# How a Nanobody Settles on VapC: Substitutions to Think Through

The starting design is a nanobody of 117 residues, aimed at the ribonuclease VapC from Leptospira, the toxin half of a toxin–antitoxin pair. Every structure and every binding outcome below comes from computer prediction, not from the bench. Both chains are numbered sequentially, so the nanobody's numbers follow no antibody scheme.

Target, VapC: MLIDSDVLIDYLRGYEKAIGWLHSISEPISISGYSYFELVEGCRNTKDLQRLEKFISVFEVLWLEEKEIQHALSILKINKFKNGMGFIDCLIGQTCISYKRRLYTFNLKHYKAFPGIKISKPYEK

Starting binder: QVQLVESGGGLVQAGGSLRLSCAASGITVDDYDMAWYRQDPGKQRALVARILIFGATTYDDSVKGRFTISRDNAKNTVHLQMNSLKPEDTAVYYCNARTATAGSNYWGQGTQVTVSS

A model of the two together, with the target as the first chain:
């Protein structure tokens, strides 16, 4: 299973439904390396970064190869003006397809642009 | 070998205070989601307070404003400061340490808290 940035941010902020959901998972969890980029960019200082590194260490971090990144770019070109897809979402969506993982997210609208992508909401907000 | 050892429980009058301590060995408390749970006879353990690896704290509604969870990294210890205690707070309190996911999940032996009216 693969977890999107929005769910990880909810957990880090102490949102109880996100904490309860993550704690209930008994199978291995992956994140996209591009979610990791997004979380690092959100850190305010070195202390935040050190804490983030400890948190991320419990996940498998998945990266794309050059051809997969190029495919993500083609998806972005098609969808940029249709649904407001950002480049990070595009790279995360491609990660789900390339690794054949179900993505847990609240951003269902953007990821539907990827043929055959499996997406689910983790909990009700 | 991971071990969590609770202390600081006991008998206290209603309105009083107790400070529970959880001393950890075999892990570093700053690397885990730490929590206090309580257990009433015949019931499942219920969450009282959490302190997450990133520092966020959460509390059960019944203890908000009265209890405070904290970490002391120098002593590798987690505390639960329990103020304005009520007879309803009487329970066995357990320290818990776990990863954010299904990796590690450790429990202490528990400490009895008894609040008399």
């Amino acid at each position: 299973m693969l977890i999107d940035s929005d769910v990880l941010i909810d957990y880090l902020r102490g949102y109880e439904k996100a904490i309860g959901w993550l704690h209930s998972i008994s199978e291995p969890i992956s994140i996209s390396g591009y979610s990791y980029f997004e979380l690092v960019e959100g850190c305010r200082n070195t202390k935040d970064l050190q804490r983030l590194e400890k948190f991320i260490s419990v996940f498998e971090v998945l990266w794309l190869e050059e051809k997969e990144i190029q495919h993500a770019l083609s998806i972005l070109k098609i969808n940029k003006f249709k649904n407001g897809m950002g480049f990070i979402d595009c790279l995360i969506g491609q990660t789900c397809i390339s690794y054949k993982r179900r993505l847990y997210t609240f951003n269902l609208k953007h990821y539907k642009a990827f043929p055959g992508i499996k997406i689910s909401k983790p909990y009700e907000k | 070998q991971v071990q969590l050892v609770e202390s600081g429980g006991g008998l206290v009058q209603a309105g009083g205070s107790l400070r529970l301590s959880c001393a950890a060995s075999g892990i570093t408390v700053d690397d885990y989601d730490m929590a206090w749970y309580r257990q009433d006879p015949g019931k499942q353990r219920a969450l009282v307070a959490r302190i997450l690896i990133f520092g966020a704290t959460t509390y059960d509604d019944s203890v908000k404003g009265r209890f405070t969870i904290s970490r002391d990294n120098a002593k590798n210890t987690v505390h639960l400061q329990m103020n304005s205690l009520k007879p309803e707070d009487t329970a066995v309190y357990y320290c818990n340490a776990r990863t954010a996911t299904a990796g590690s999940n450790y429990w202490g032996q528990g400490t009895q808290v008894t609040v008399s009216s």

All three CDRs touch the target. In CDR1, D30 and D31 form salt bridges with the target's K54, and D33 hydrogen-bonds to its Y11 and H23. In CDR2, R50 pairs with the target's E16, L52 packs on Y11 and I19, I53 rests on F55, and F54 lies over L12, D48, R51 and L52. T58 hydrogen-bonds to E16. In CDR3, R98 reaches the backbone of H23, A100 packs on Y11 and F55, T101 sits against I29 and F59, and A102 pairs backbone to backbone with I25. The site is thus a greasy surface edged with charge.

Each candidate below is compared with the incumbent, the best design so far.

## F54G

Is binding impaired by F54G, which removes a large aromatic side chain from CDR2?

Not at all; it is predicted to be enhanced, and G54 is carried forward. F54 packs on the target's L12, D48, R51 and L52, whereas G54 only grazes Y11, L12 and R51. Meanwhile the binder's D30 comes to rest on K54, and D33 on Y11 and H23. Perhaps losing the bulky ring lets CDR1 sit closer.

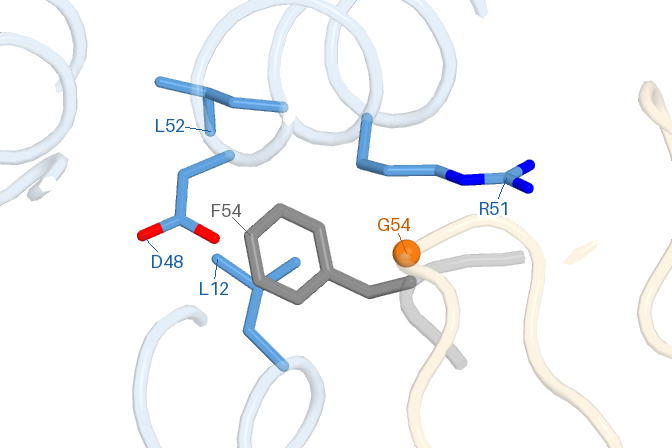
F54G, with the old side chain in gray, the new one in orange and the target's L12, D48, R51 and L52 in blue. Only one of the repeated predictions is pictured each time, with dashes for its possible hydrogen bonds; the text follows the consensus of the predictions, so the two can differ.

## T101E

Indicate whether T101E, in CDR3, raises, lowers or preserves binding to the target.

It lowers it, by prediction, so T101 stays. The threonine packs on the target's I29; the glutamate makes only slight contact with V58. Next door, A102 loses its backbone hydrogen bonds with H23 and I25. A likely reason is that a charged side chain is poorly suited to this nonpolar patch.

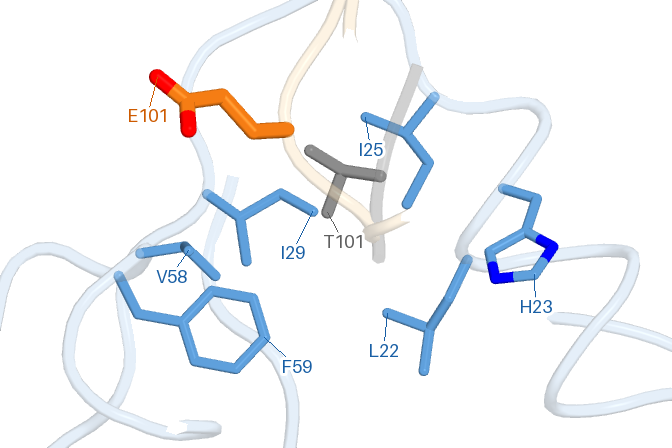
T101E beside the target's L22, H23, I25, I29, V58 and F59.

## L52I + T99V

Tell me if L52I + T99V, one substitution in CDR2 and one in CDR3, compromises binding.

Yes, binding is predicted to be compromised, and neither change is kept. The contacts at the two positions hardly explain it: I52 still packs on the target's Y11 and I19, as L52 does, and residue 99 only brushes H23 either way. The visible loss is at A102, which gives up its backbone bond with H23 and its packing on I25. As the two substitutions arrive together, the blame cannot be divided.

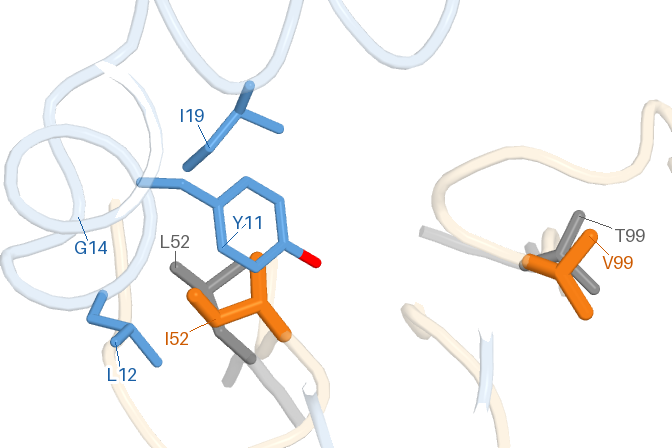
L52I + T99V, drawn with the target's Y11, L12, G14 and I19.

## R98H

Say whether R98H, in CDR3, raises binding.

It does, according to the prediction, and H98 joins the incumbent. R98 packs on the target's H23 and hydrogen-bonds to that residue's backbone. H98 keeps the packing but not the hydrogen bond, so the contact list shows a loss rather than a gain. One possibility is that a compact aromatic ring suits H23 better than a long, charged chain.

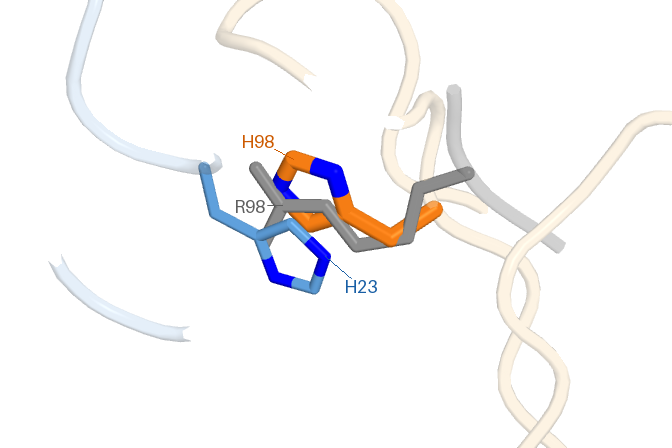
R98H beside the target's H23.

## A100H

Evaluate the effect of A100H, in CDR3, on the affinity of the binder for the target.

Affinity is predicted to decrease, and A100 stays in the incumbent. The small alanine packs on the target's V58; the histidine packs on L22 and F59 instead. H98 gains hydrogen bonds to H23, but T101 loses its packing on I29, and A102 its backbone bond with H23. The larger ring probably displaces its CDR3 neighbors, at a cost the new contacts don't repay.

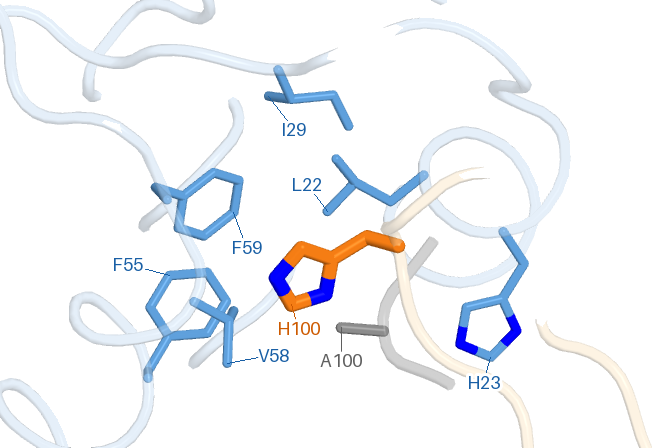
A100H among the target's L22, H23, I29, F55, V58 and F59.

## D33W

Is binding impaired by D33W, which puts a large aromatic ring in CDR1?

Yes, severely impaired, by prediction, and D33 stays. In the incumbent, D33 both packs on and hydrogen-bonds to the target's Y11 and H23. With W33, the model no longer settles on a reliable pose, so there are no new contacts to read. The tryptophan lacks the aspartate's charge and is far bulkier, and either difference could matter.

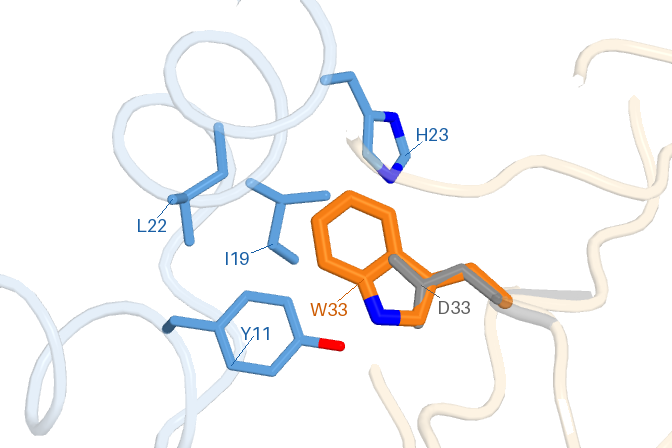
D33W laid onto the earlier design's pose, with the target's Y11, I19, L22 and H23.

## D33T

Indicate whether D33T, a smaller and still polar replacement, raises, lowers or preserves binding to the target.

It lowers it by a wide margin, the model predicts, and D33 remains. Again no trustworthy pose emerges. Threonine is close to aspartate in size and can hydrogen-bond, so bulk is unlikely to be the problem here. The missing negative charge is the more probable one.

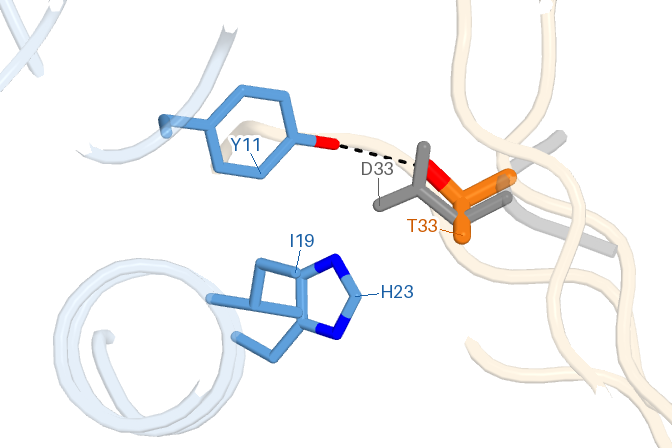
D33T near the target's Y11, I19 and H23.

## A102Y

Tell me if A102Y, a large aromatic substitution in CDR3, compromises binding.

No, predicted binding is essentially intact, but with no gain the incumbent keeps A102. The alanine pairs through its backbone with the target's H23 and I25 and packs on S24, I25 and S26. The tyrosine loses those backbone bonds and packs on I25, S26, E27 and P28. The broader packing may offset the lost bonds.

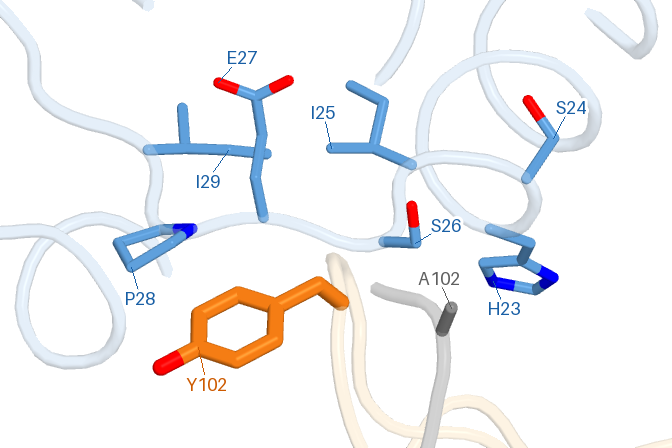
A102Y beside the target's H23, S24, I25, S26, E27, P28 and I29.

## I53V

Say whether I53V, which trims a nonpolar side chain in CDR2, raises binding.

It does, by prediction, and V53 is carried forward. I53 packs on the target's K54 alone. V53 packs on K54 and F55, and its backbone hydrogen-bonds to Y11 and R51. D30 also gains a salt bridge with R51, although the binder's own R71 now lies near that like charge. The slightly smaller side chain may let the loop come closer.

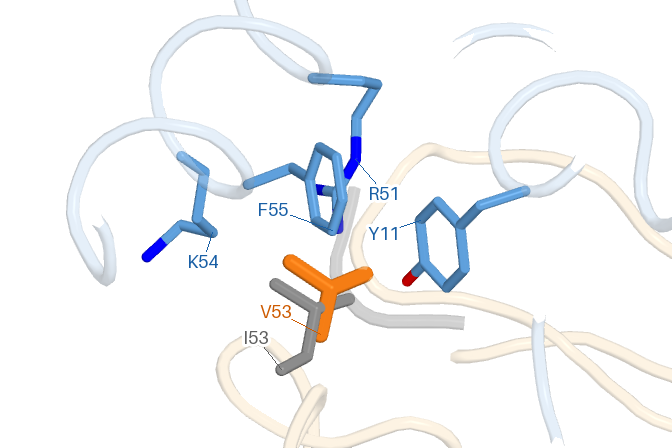
I53V beside the target's Y11, R51, K54 and F55.

## T101V

Evaluate the effect of T101V, a nonpolar replacement of similar size, on the affinity of the binder for the target.

Affinity is predicted to decrease, and T101 stays. This is surprising at first: T101 packs on the target's I29 and F59, and V101 touches both of these plus L22 and V58. T58 even gains a hydrogen bond to E16. But A102 loses its backbone bond with H23, which may outweigh the additional greasy contact.

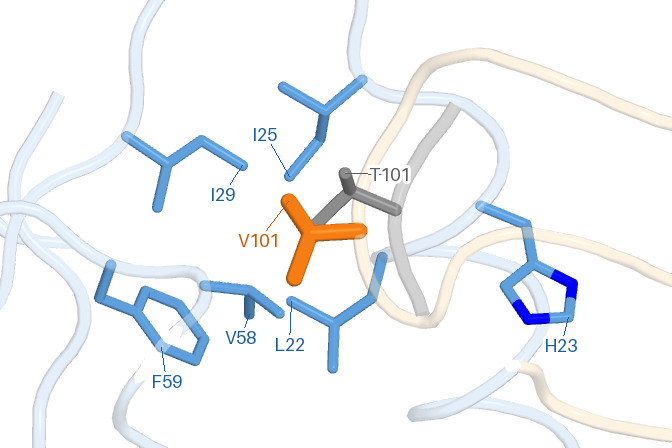
T101V among the target's L22, H23, I25, I29, V58 and F59.

## V53E

Is binding impaired by V53E, which places an acid in CDR2?

Yes, and heavily, according to the prediction, so V53 stays. V53 packs on the target's K54 and F55 and makes backbone hydrogen bonds to Y11 and R51; with E53 no dependable pose is found. Basic K54 and R51 might seem to invite an acid, yet their attraction isn't enough. Perhaps a charged group is simply a poor partner for F55.

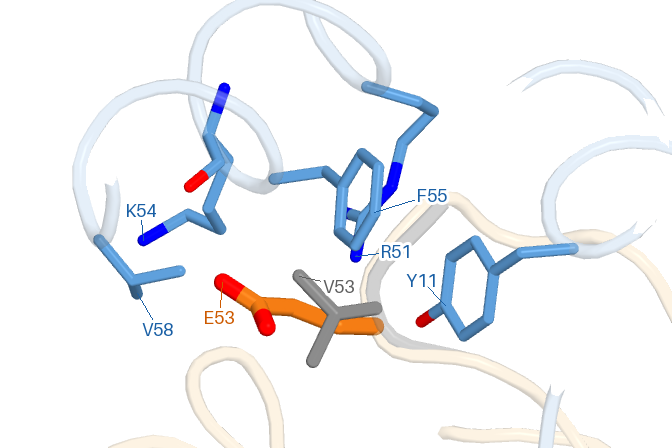
V53E laid onto the earlier design's pose, with the target's Y11, R51, K54, F55 and V58.

## A100H + A102G

Indicate whether A100H + A102G, two CDR3 substitutions made together, raises, lowers or preserves binding to the target.

It raises it, the model predicts, and both enter the incumbent. A100 packs only on the target's F55, while H100 packs on Y11, F55 and V58 and hydrogen-bonds to the backbone of F55. G102 gives up alanine's packing on S24, I25 and S26 but keeps the backbone bonds with L22, H23 and I25. A100H alone fares worse in an earlier background, so glycine's flexibility may help the histidine fit. The I53V change made in between could also contribute, and A102G is never tried alone.

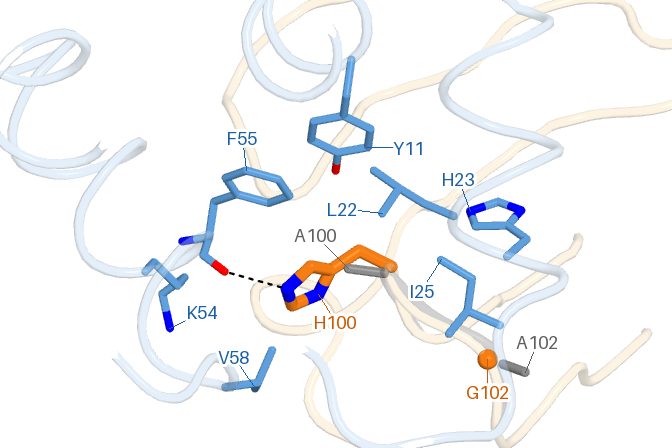
A100H + A102G with the target's Y11, L22, H23, I25, K54, F55 and V58.

## G54E + G102E

Tell me if G54E + G102E, which swaps two glycines for acids, compromises binding.

Yes, binding is predicted to be badly compromised, and both glycines stay. G54 lies lightly against the target's Y11, L12, R51 and F55, while G102 holds backbone bonds with L22, H23 and I25. With both glutamates in place, no convincing pose remains. Two added side chains and two added charges may be too much for these close-fitting spots, but the pair doesn't show which matters more.

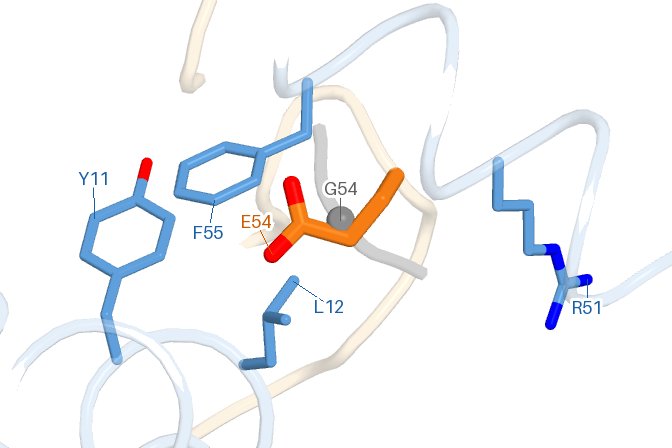
G54E beside the target's Y11, L12, R51 and F55.

## T58D

Say whether T58D, at the far end of CDR2, raises binding.

It doesn't; predicted binding falls sharply, and T58 stays. T58 packs on the target's G14, which D58 hardly meets. More tellingly, the binder's R50 loses both its salt bridge with E16 and its packing there. A new negative charge so near E16 probably disturbs that pairing.

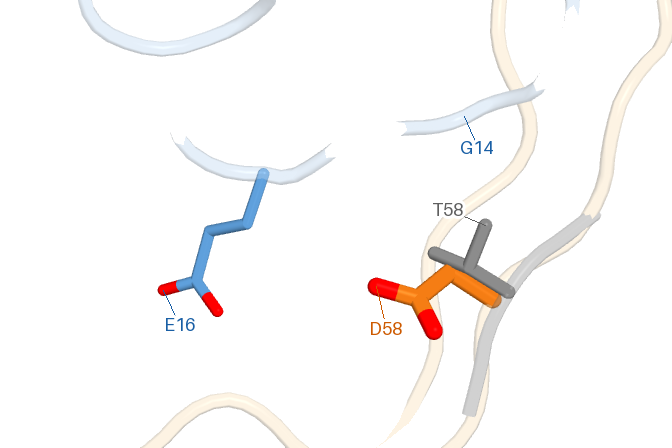
T58D beside the target's G14 and E16.

## D33S

Evaluate the effect of D33S, a small polar substitution in CDR1, on the affinity of the binder for the target.

Affinity is predicted to decrease greatly, and D33 stays. The aspartate's packing and hydrogen bonds with the target's Y11 and H23 have no counterpart, since no reliable pose forms. Serine is small and can hydrogen-bond, but like threonine and tryptophan it lacks the negative charge, the one deficiency all three share.

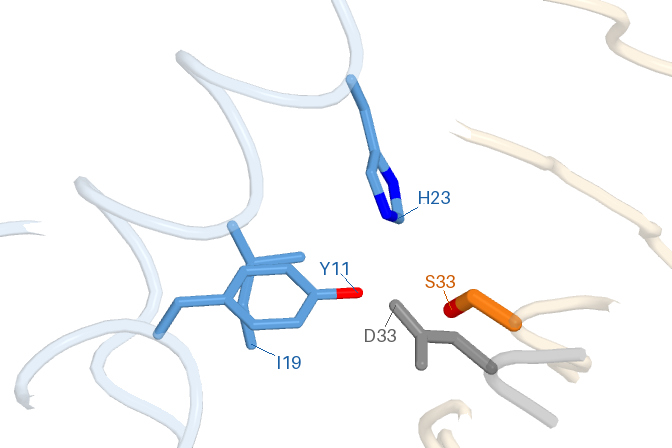
D33S near the target's Y11, I19 and H23.

## G54L

Is binding impaired by G54L, which returns a nonpolar side chain to CDR2?

Yes, strongly impaired, by prediction, and G54 stays. L54 packs on the target's L12, R51 and F55, where G54 makes only light contact. In exchange, D30 loses its packing on K54, R50 its packing on E16, and V53 its backbone bond to Y11. The added bulk probably pushes neighboring residues out of place.

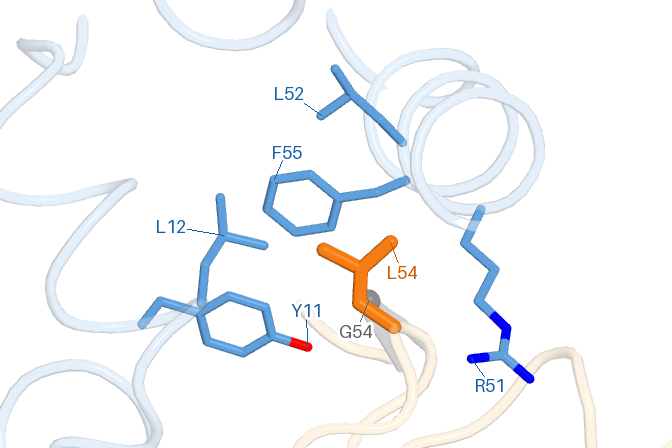
G54L beside the target's Y11, L12, R51, L52 and F55.

## G102P

Indicate whether G102P, in CDR3, raises, lowers or preserves binding to the target.

It lowers it greatly, the model predicts, and G102 stays. The glycine's backbone bonds with the target's L22, H23 and I25 disappear, and P102 packs on S26 and E27 instead. H98 and H100 gain contacts, but D30 loses its salt bridge with R51, and V53 its backbone bond to Y11. Proline is rigid and has no backbone N–H, which likely makes it a poor replacement here.

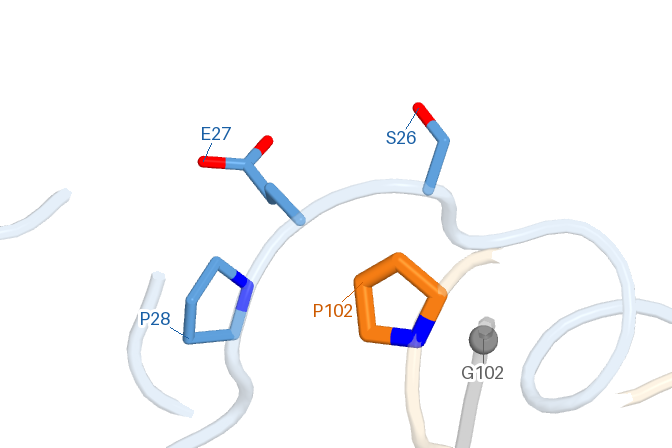
G102P with the old binder laid onto the new pose, near the target's S26, E27 and P28.

## The design that stands at the end

The overall best is the starting binder with F54G + R98H + I53V + A100H + A102G, predicted to bind far better than the start.

Final binder: QVQLVESGGGLVQAGGSLRLSCAASGITVDDYDMAWYRQDPGKQRALVARILVGGATTYDDSVKGRFTISRDNAKNTVHLQMNSLKPEDTAVYYCNAHTHTGGSNYWGQGTQVTVSS

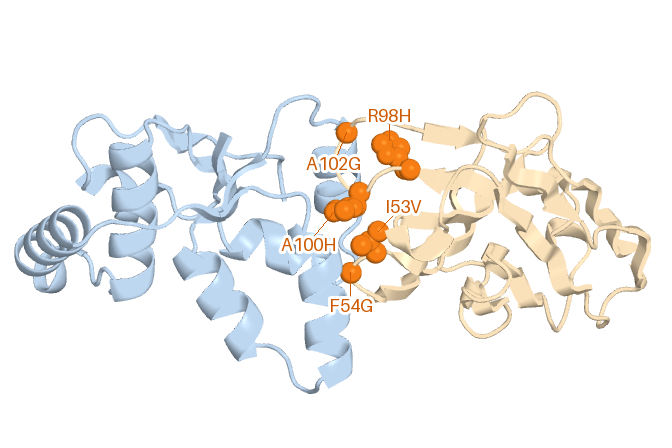
The whole final complex, with the target in pale blue, the binder in pale orange and the side chains that differ from the start as orange spheres.

## What this target wants from a binder

The predictions favor an acid at position 33, facing the target's Y11 and H23: tryptophan, threonine and serine all fail badly there. They also favor keeping D30 and D31 near K54 and R51, and R50 opposite E16, though none of these three is itself tested. Position 58 should not carry an acid, which would crowd E16 with negative charge.

In CDR2, position 54 does best with no side chain. Phenylalanine and leucine both make more contact there, yet both are predicted to be weaker than glycine. Position 53 calls for a modest nonpolar side chain: valine beats isoleucine, and glutamate fails. L52 is best left alone, with some doubt, as its only trial is shared with T99V.

In CDR3, histidine at 98 is preferred to arginine against H23. Threonine at 101 outdoes both glutamate and valine, and both replacements cost the neighboring backbone bond with H23. Histidine at 100 looks useful alongside glycine at 102, not by itself in the earlier background. Position 102 favors a small residue that keeps its backbone pairing; tyrosine merely holds even, proline does great harm, and glutamate is tested only together with G54E.

The broader lesson is that more contact is not always better. Here the predictions favor small residues where the loops lie close, charge only where it meets its opposite or a polar partner, and substitutions that leave neighboring contacts in place.